# Substitutions in a minibinder against an Actinomyces DUF6318 protein

The starting design is a 92-residue minibinder modelled against a DUF6318 domain-containing protein from Actinomyces, possibly one domain of it. All structures and binding effects here are computed predictions, with no experiments behind them.

Target: MDEESARGATGSVQYFLELYRYAYMTGDTTELAAMSEDGCVFCNSVVDRVNQLHKDGGWAQKWDQTVTNVRYYDKLEGYDYSRIEATIDYGEMTSYSGGTWKATTVPPTEGQKIRFAIRYTNGRWMIREGEVLS

Starting design: SRAEARARLRRALGDLDPNLFSVRFRHGDHAYELEFDHEAGTVTVTVIKNAMPLEVSADNPDARVRTVPVSPEITDAEIEEIADAALELAAQ

Predicted complex (target, then binder):
């Protein structure tokens, strides 16, 4: 994932999605934030939602997620970022509130698409922005 | 340049990921797509002159398309064959 190539970019987006799940499970957003650029609105809102869930002792169970399709768009001349459209299948997601331990369950979702803007900086891929398309 | 286009084609083909289904880029006046069909064992090259990468589709009437069969672990010879095909399509 540290290669400046479509393969490296694909691995980095998959890793970001794993850190996304890890952050919801544990409240630890350190690694997610470390590969996110400061201007990433999508990334910052994930951090905010994770922090809100975890501040009273809430957490999420590990859910199944599978990246099924990646489409890589190399950077255009004069630009320093690339784009990836990832298609993800999610299993059932369950989270628990801290105070009451009330469970919230979201049904499985298949074929969710997320578009990422990514940038190769200092030997690694950084998430510049994300957008859920479907 | 033609040599730079070939180098980009080689990189896209040499470092495949099982989940990577499409690589698109623009070089010079042409947009390129390499579409990987992992089950059929093929790579489809699509080239369109004066197009942006988002516009590349085999269904586009201006598209120049070639499908090349490949081994499960693509060989250097297969990579060069696909790069040659892409550059031939660009030259039309």

The binder's first strand and preceding loop run alongside target V70 to D74, joined by backbone hydrogen bonds. Its first helix lies near target E3 and R7, its second strand offers acidic side chains to target R71, and a later loop reaches target L76.

Each mutant is built on the incumbent, the best design so far, and compared with it. Residues are the binder's unless labelled as the target's.

## D17S/F21P/F25L/L54Y

Loop residues D17, F21 and L54 touch target T10, N69 and Y73, respectively, and strand residue F25 meets target D74. F21 also shares a backbone hydrogen bond with target V70. What does replacing all four do?

Prediction: Predicted affinity is lower, and the mutant cannot be placed reliably. Proline lacks an amide hydrogen and may disturb backbone pairing, though its effect is not isolated.

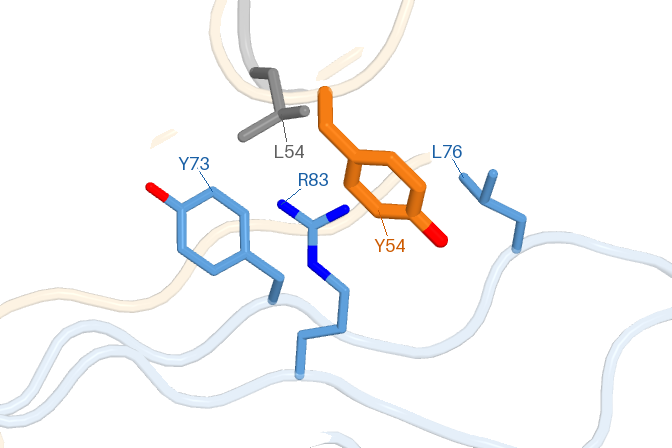
L54Y overlaid on the earlier pose near target Y73, L76 and R83, with the old side chain gray, the new one orange and target residues blue. Throughout, dashed lines are the polar contacts of just the one model drawn; the text goes by what most predictions agree on, which may be fewer bonds.

## D15E/R24A/E35R

Helix residue D15 touches target R7, close to the like charge of target E3. On the strands, R24 lies against target Y73 and E35 forms a salt bridge with target R71. How does this rearrangement of charges fare?

Prediction: Predicted affinity falls, leaving the pose uncertain. R35 may repel target R71, while alanine offers target Y73 little surface.

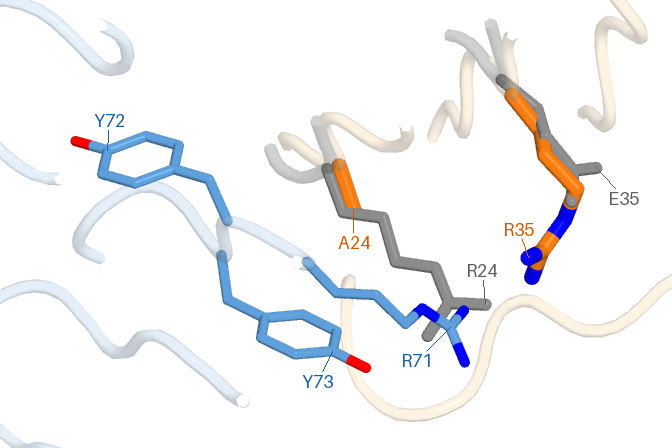
R24A and E35R beside target R71, Y72 and Y73.

## R8K/D15F/R24K/F25M

Helix residue R8 forms a salt bridge with target D74, while D15, R24 and F25 touch target R7, Y73 and D74, respectively. What happens with two lysines and two different hydrophobic side chains?

Prediction: The mutant has lower predicted affinity and no dependable pose. Keeping the positive charges is not enough in this combination.

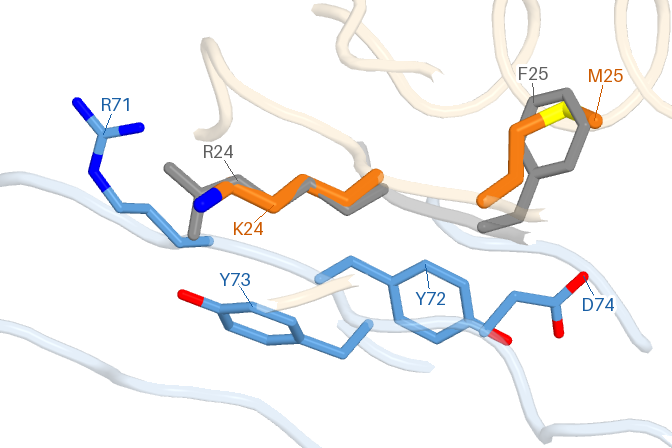
R24K and F25M overlaid on the earlier pose near target R71 to D74.

## D15L

D15 sits against target R7 and near acidic target E3. What does a neutral leucine do here?

Prediction: Predicted affinity drops, and the placement is unclear. Removing a like charge does not suffice, perhaps because leucine fits poorly on this polar surface.

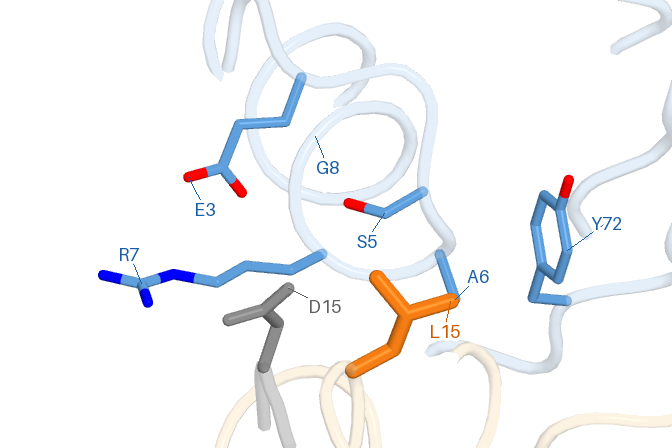
D15L overlaid on the earlier pose near target E3, A6 and R7.

## N19V

Loop residue N19 hydrogen-bonds to target Q14 and pairs its backbone with target V70. How does valine compare?

Prediction: Predicted affinity is much higher, and N19V is carried forward. The bond to target Q14 disappears, but backbone pairing remains. G14 gains a backbone hydrogen bond to target R7, F21 rests on target V70, and D15 shifts from target E3 and R7 toward target A6. Beta-branched valine favors an extended backbone and may seat the loop better.

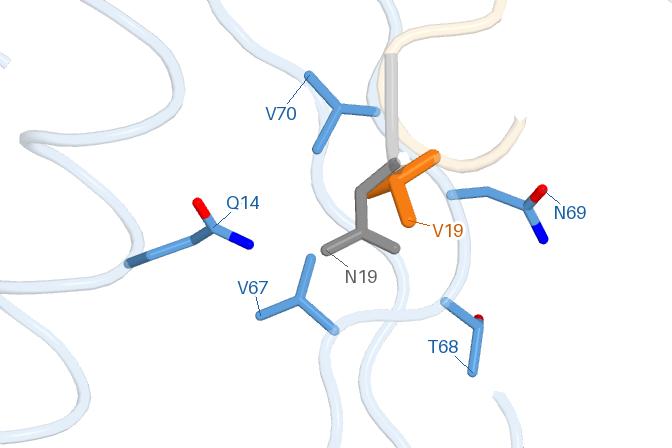
N19V beside target Q14, N69 and V70.

## D15V/S22Y/E55I

D15 now touches target A6, strand residue S22 hydrogen-bonds to target R71, and loop residue E55 has no lasting contact. What follows from making all three more hydrophobic?

Prediction: Predicted affinity is essentially unchanged, and the incumbent stays. V15 meets target R7, and Y22 lies against target R71 and Y73. Target R71 loses its hydrogen bond from position 22 and its salt bridges with E33 and E35, so new packing may offset lost polar contacts.

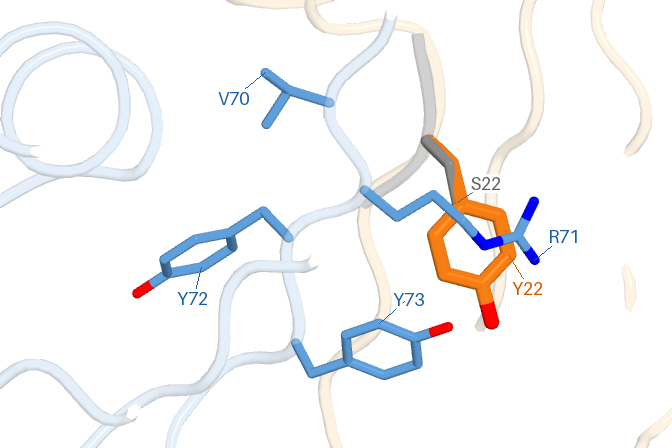
S22Y beside target R71, Y72 and Y73.

## R8V/D15V/L20I/E33K

R8 and second-strand residue E33 form salt bridges with target D74 and R71, respectively. D15 and loop residue L20 touch target A6, with L20 also meeting target V70. What is the combined effect?

Prediction: Predicted affinity is far lower, with no trustworthy pose. Removing one charge partner and reversing another is a plausible cause.

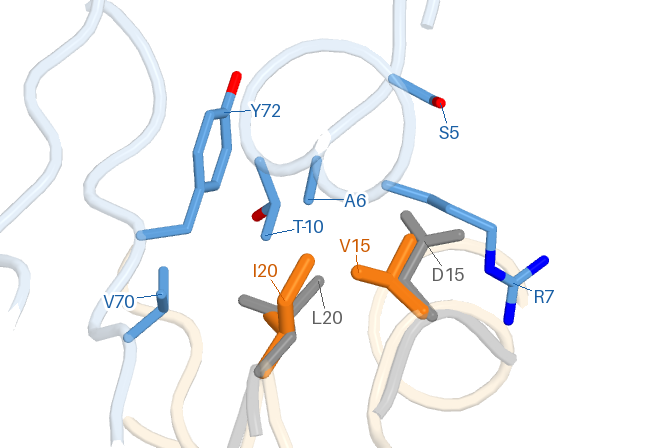
L20I and D15V overlaid on the earlier pose near target A6, R7 and V70.

## L20I/F21W/R24F/F25N

L20 touches target A6 and V70, F21 covers target N69 to R71, and R24 and F25 meet target Y73 and D74. How does reshaping this stretch turn out?

Prediction: Predicted affinity decreases, although backbone pairing survives. I20 adds contacts with target R7 and T10, and F24 still meets target Y73, but W21 packs only against target N69. N25 hardly reaches target D74, and R8 loses its salt bridge there, which may explain the decline.

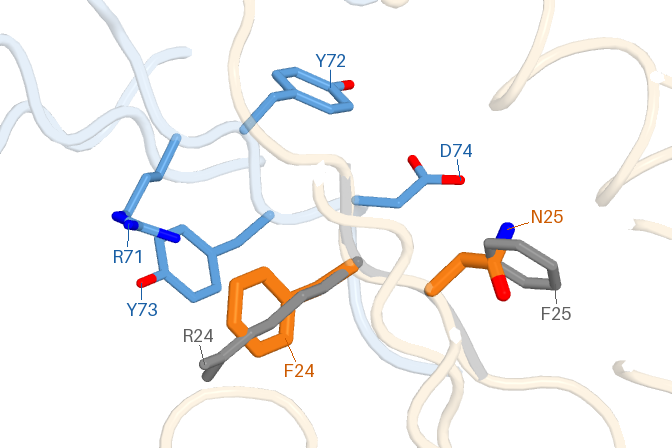
R24F and F25N beside target R71 to D74.

## R8Q/D15Q/L54I/E55I

R8 pairs with target D74, D15 touches target A6, L54 grazes target Y73, and E55 has no regular partner. What do two glutamines and two isoleucines bring?

Prediction: Predicted affinity falls sharply, and the binder's position is unresolved. Glutamine cannot reproduce the R8 salt bridge, one possible contributor.

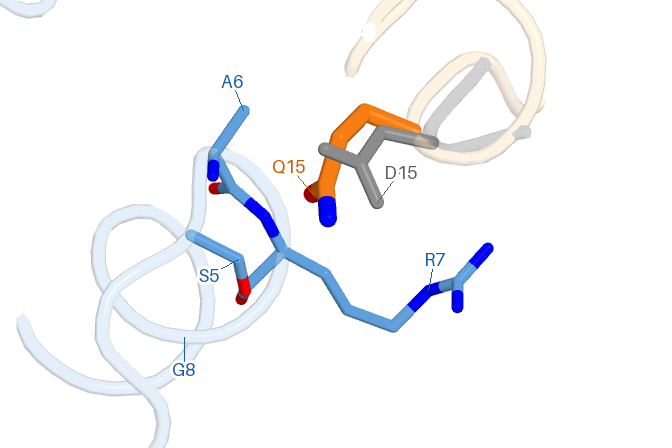
D15Q overlaid on the earlier pose near target A6 and R7.

## R11K/G14S/V23I

In the first helix, R11 has no stable contact and G14 makes a backbone hydrogen bond to target R7. Strand residue V23 touches target Y72. What do these modest changes do?

Prediction: Predicted affinity is higher, and all three join the incumbent. K11 forms a salt bridge with target E3, I23 reaches both target A6 and Y72, and S14 only brushes target R7. D15 returns to target R7, and V19 packs against target V70. Charge pairing and fuller hydrophobic packing may both contribute.

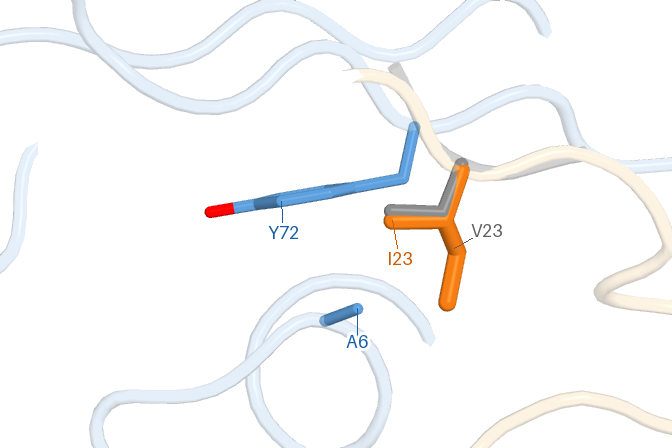
V23I beside target A6 and Y72.

## L20Y

L20 nestles among target A6, T10 and V70. What happens with tyrosine?

Prediction: This single substitution makes predicted affinity much lower and the pose unreliable. The ring is probably too bulky for the space between the target's helix and strand.

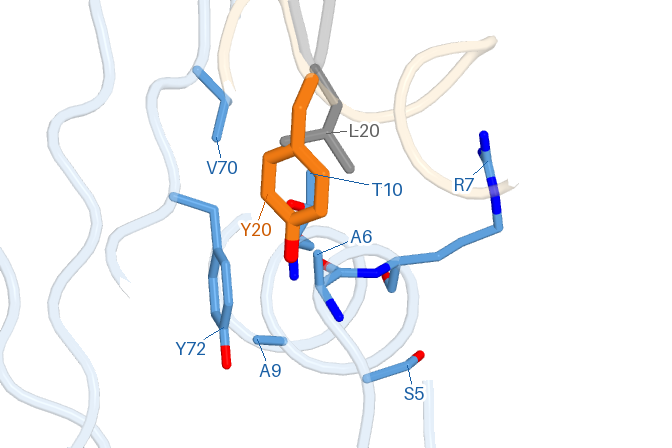
L20Y overlaid on the earlier pose near target A6, T10 and V70.

## R8I/P18L/L20F

R8 pairs with target D74, loop residue P18 skims target T68 and N69, and L20 touches target A6, T10 and V70. How does this more hydrophobic set fare?

Prediction: Predicted affinity is far lower, without a credible placement. A ring at position 20 may again crowd the site, though R8's charge and P18's rigidity also go.

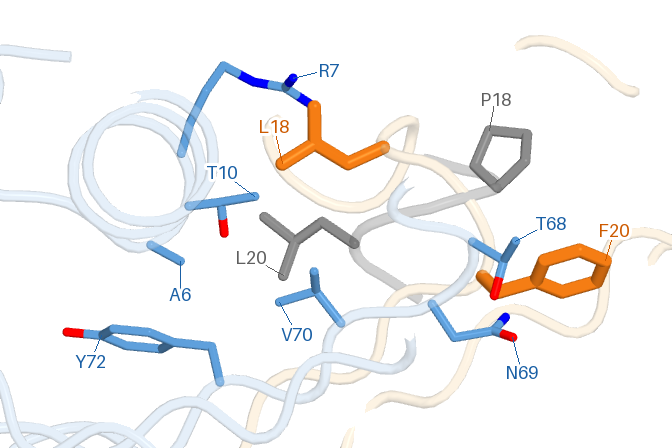
L20F and P18L overlaid on the earlier pose near target A6, T10, T68 and N69.

## D15R/L16F/D17E

D15 now forms a salt bridge with target R7, while loop residues L16 and D17 make no persistent contact. What comes of changing these neighbors?

Prediction: Predicted affinity drops steeply, and the pose is in doubt. Arginine at position 15 would face another arginine, making repulsion a likely factor.

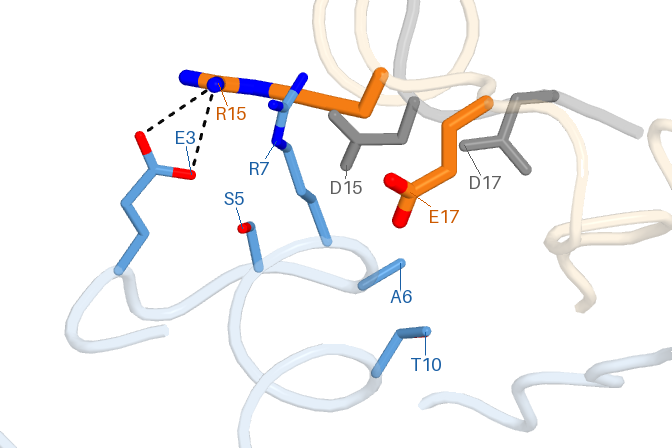
D15R and D17E beside target E3, R7 and T10.

## V19K/R26K/E33R

V19 rests on target N69 and V70, strand residue R26 touches target L76, and E33 pairs with target R71. What effect does added positive charge have?

Prediction: Much lower predicted affinity comes with an unsettled pose. Lysine may suit valine's site poorly, and R33 may repel target R71.

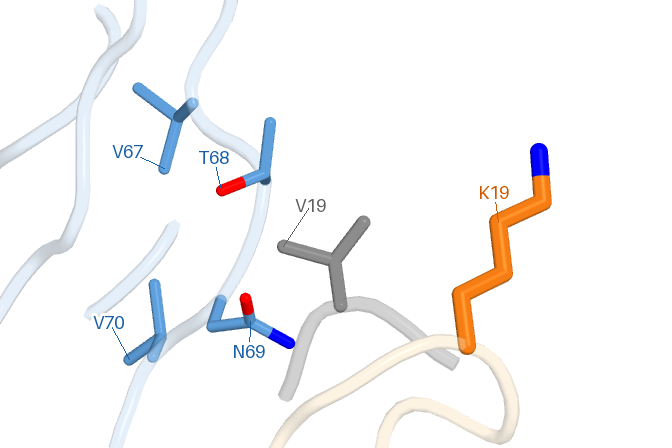
V19K overlaid on the earlier pose near target V67 to V70.

## V19N/F21T/S22V

V19 touches target N69 and V70, F21 spans target N69 to R71, and S22 hydrogen-bonds to target R71. How does the interface respond?

Prediction: Predicted affinity is far lower despite intact backbone pairing. T21 hydrogen-bonds to target N69, but N19 lacks valine's packing, and target R71 loses its hydrogen bond from position 22 and salt bridge with E33. Given the earlier N19V result, the reversal is a likely contributor.

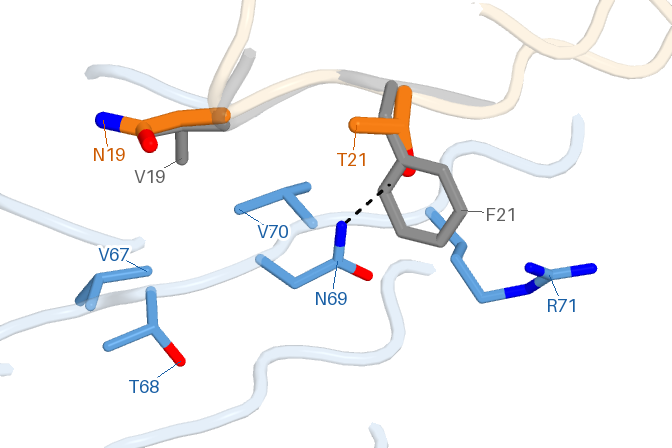
V19N and F21T beside target N69, V70 and R71.

## F21T/R26K/M52D/N60D

F21 lies across target N69 to R71, and R26 touches target L76. Loop residues M52 and N60 have no consistent contacts. What does this more polar set do?

Prediction: Predicted affinity is higher, and all four are kept. T21 trades aromatic packing for a hydrogen bond to target N69. K26 leaves target L76, D52 just grazes it, and D60 has no steady partner. The new bond may help, but F21T also appeared in the preceding mutant, so context matters and no substitution earns sole credit.

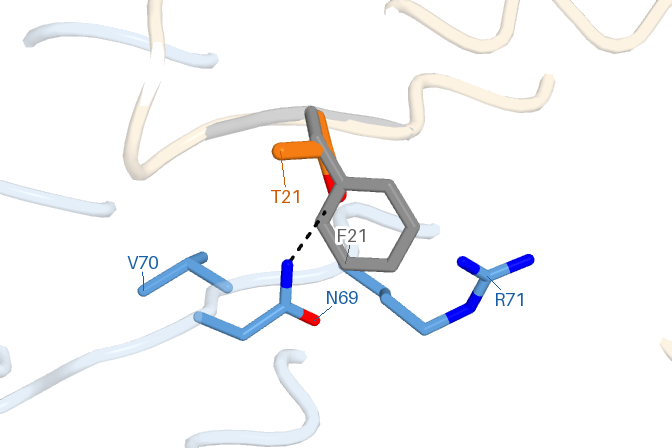
F21T beside target N69, V70 and R71.

## R8Q/D15P/I23S/E33G

R8, D15 and E33 form salt bridges with target D74, R7 and R71, respectively, while I23 touches target A6 and Y72. What follows from replacing them together?

Prediction: Predicted affinity is much lower. All three salt bridges vanish, as does K11's with target E3. P15 still touches target A6 and R7, but S23 scarcely reaches target Y72. These losses probably outweigh a new backbone hydrogen bond between V19 and target N69.

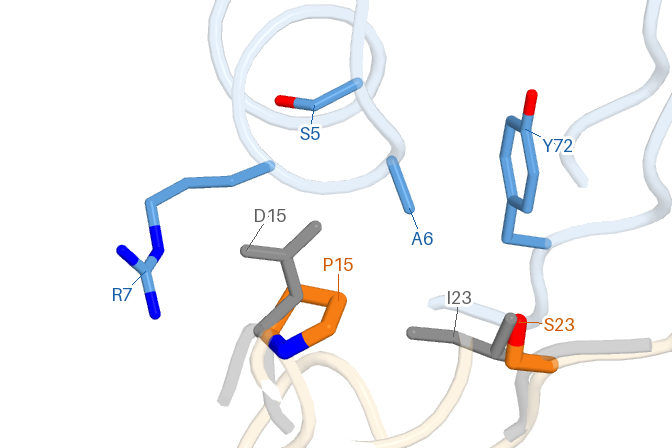
D15P and I23S beside target A6, R7 and Y72.

## K11N/V19W/L20F

K11 pairs with target E3, V19 meets target N69 and V70, and L20 meets target A6 and V70. How do an amide and two aromatic side chains compare?

Prediction: Predicted affinity sinks substantially, and no convincing pose emerges. Crowding in the loop and loss of K11's charge could both contribute.

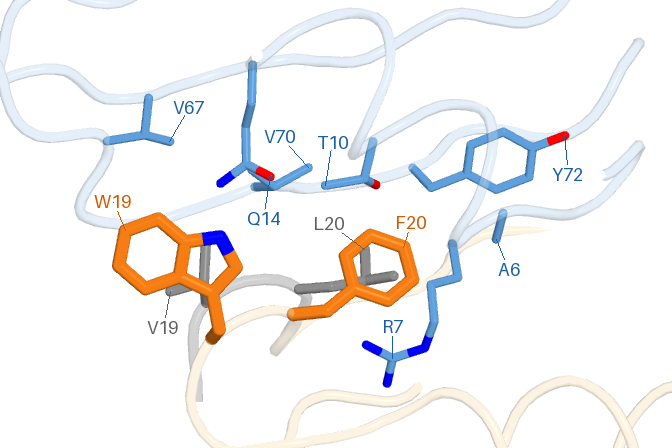
L20F and V19W beside target A6, T10, Q14 and V70.

## E35P

E35, in the second strand, forms a salt bridge with target R71. What does proline do here?

Prediction: Predicted affinity is lower. P35 makes no sustained contact, and S22 also loses its hydrogen bond to target R71. Since the S22Y-containing mutant shed both interactions at no net cost, strand distortion may add to the penalty.

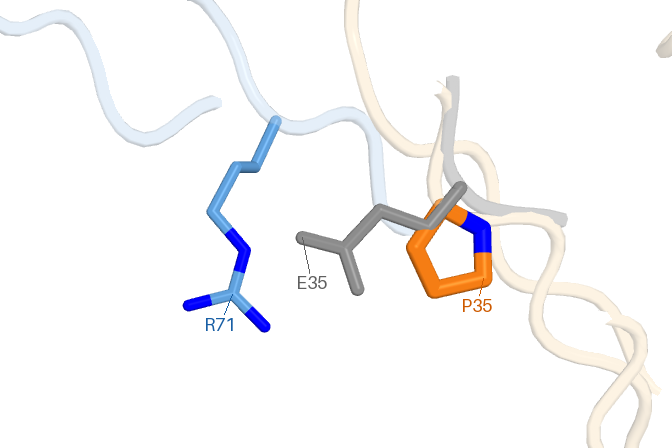
E35P beside target R71.

## What this target wants from a binder

The best design carries R11K/G14S/N19V/F21T/V23I/R26K/M52D/N60D. Its interface is modelled confidently, and its predicted affinity is far higher than the starting design's.

Final design: SRAEARARLRKALSDLDPVLTSIRFKHGDHAYELEFDHEAGTVTVTVIKNADPLEVSADDPDARVRTVPVSPEITDAEIEEIADAALELAAQ

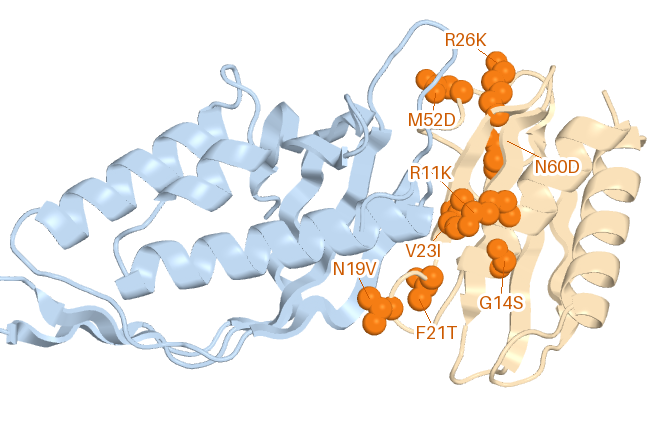
The final complex, with the target pale blue, the binder pale orange and side chains that differ from the start as orange spheres.

The predictions favor a binder whose positions 19, 21, 22 and 24 pair their backbones with target V70, Y72 and D74. Compact aliphatic side chains suit the surface around target A6, V70 and Y72: valine at 19, leucine at 20 and isoleucine at 23. Single substitutions support the first two choices directly. The best design also has small hydroxyl side chains at 21 and 22 for target N69 and R71, with R24, F25 and L54 covering target Y73, D74 and L76.

Around this core, the predictions favor complementary charges: R8 for target D74, K11 for target E3, D15 for target R7, and E33 and E35 for target R71. Most of that evidence comes from combined substitutions, and some of these bridges can be traded for packing. The predictions argue against aromatic rings at 20, asparagine at 19, proline at 35, and positive charges at 15, 33 or 35, where they would face the target's arginines.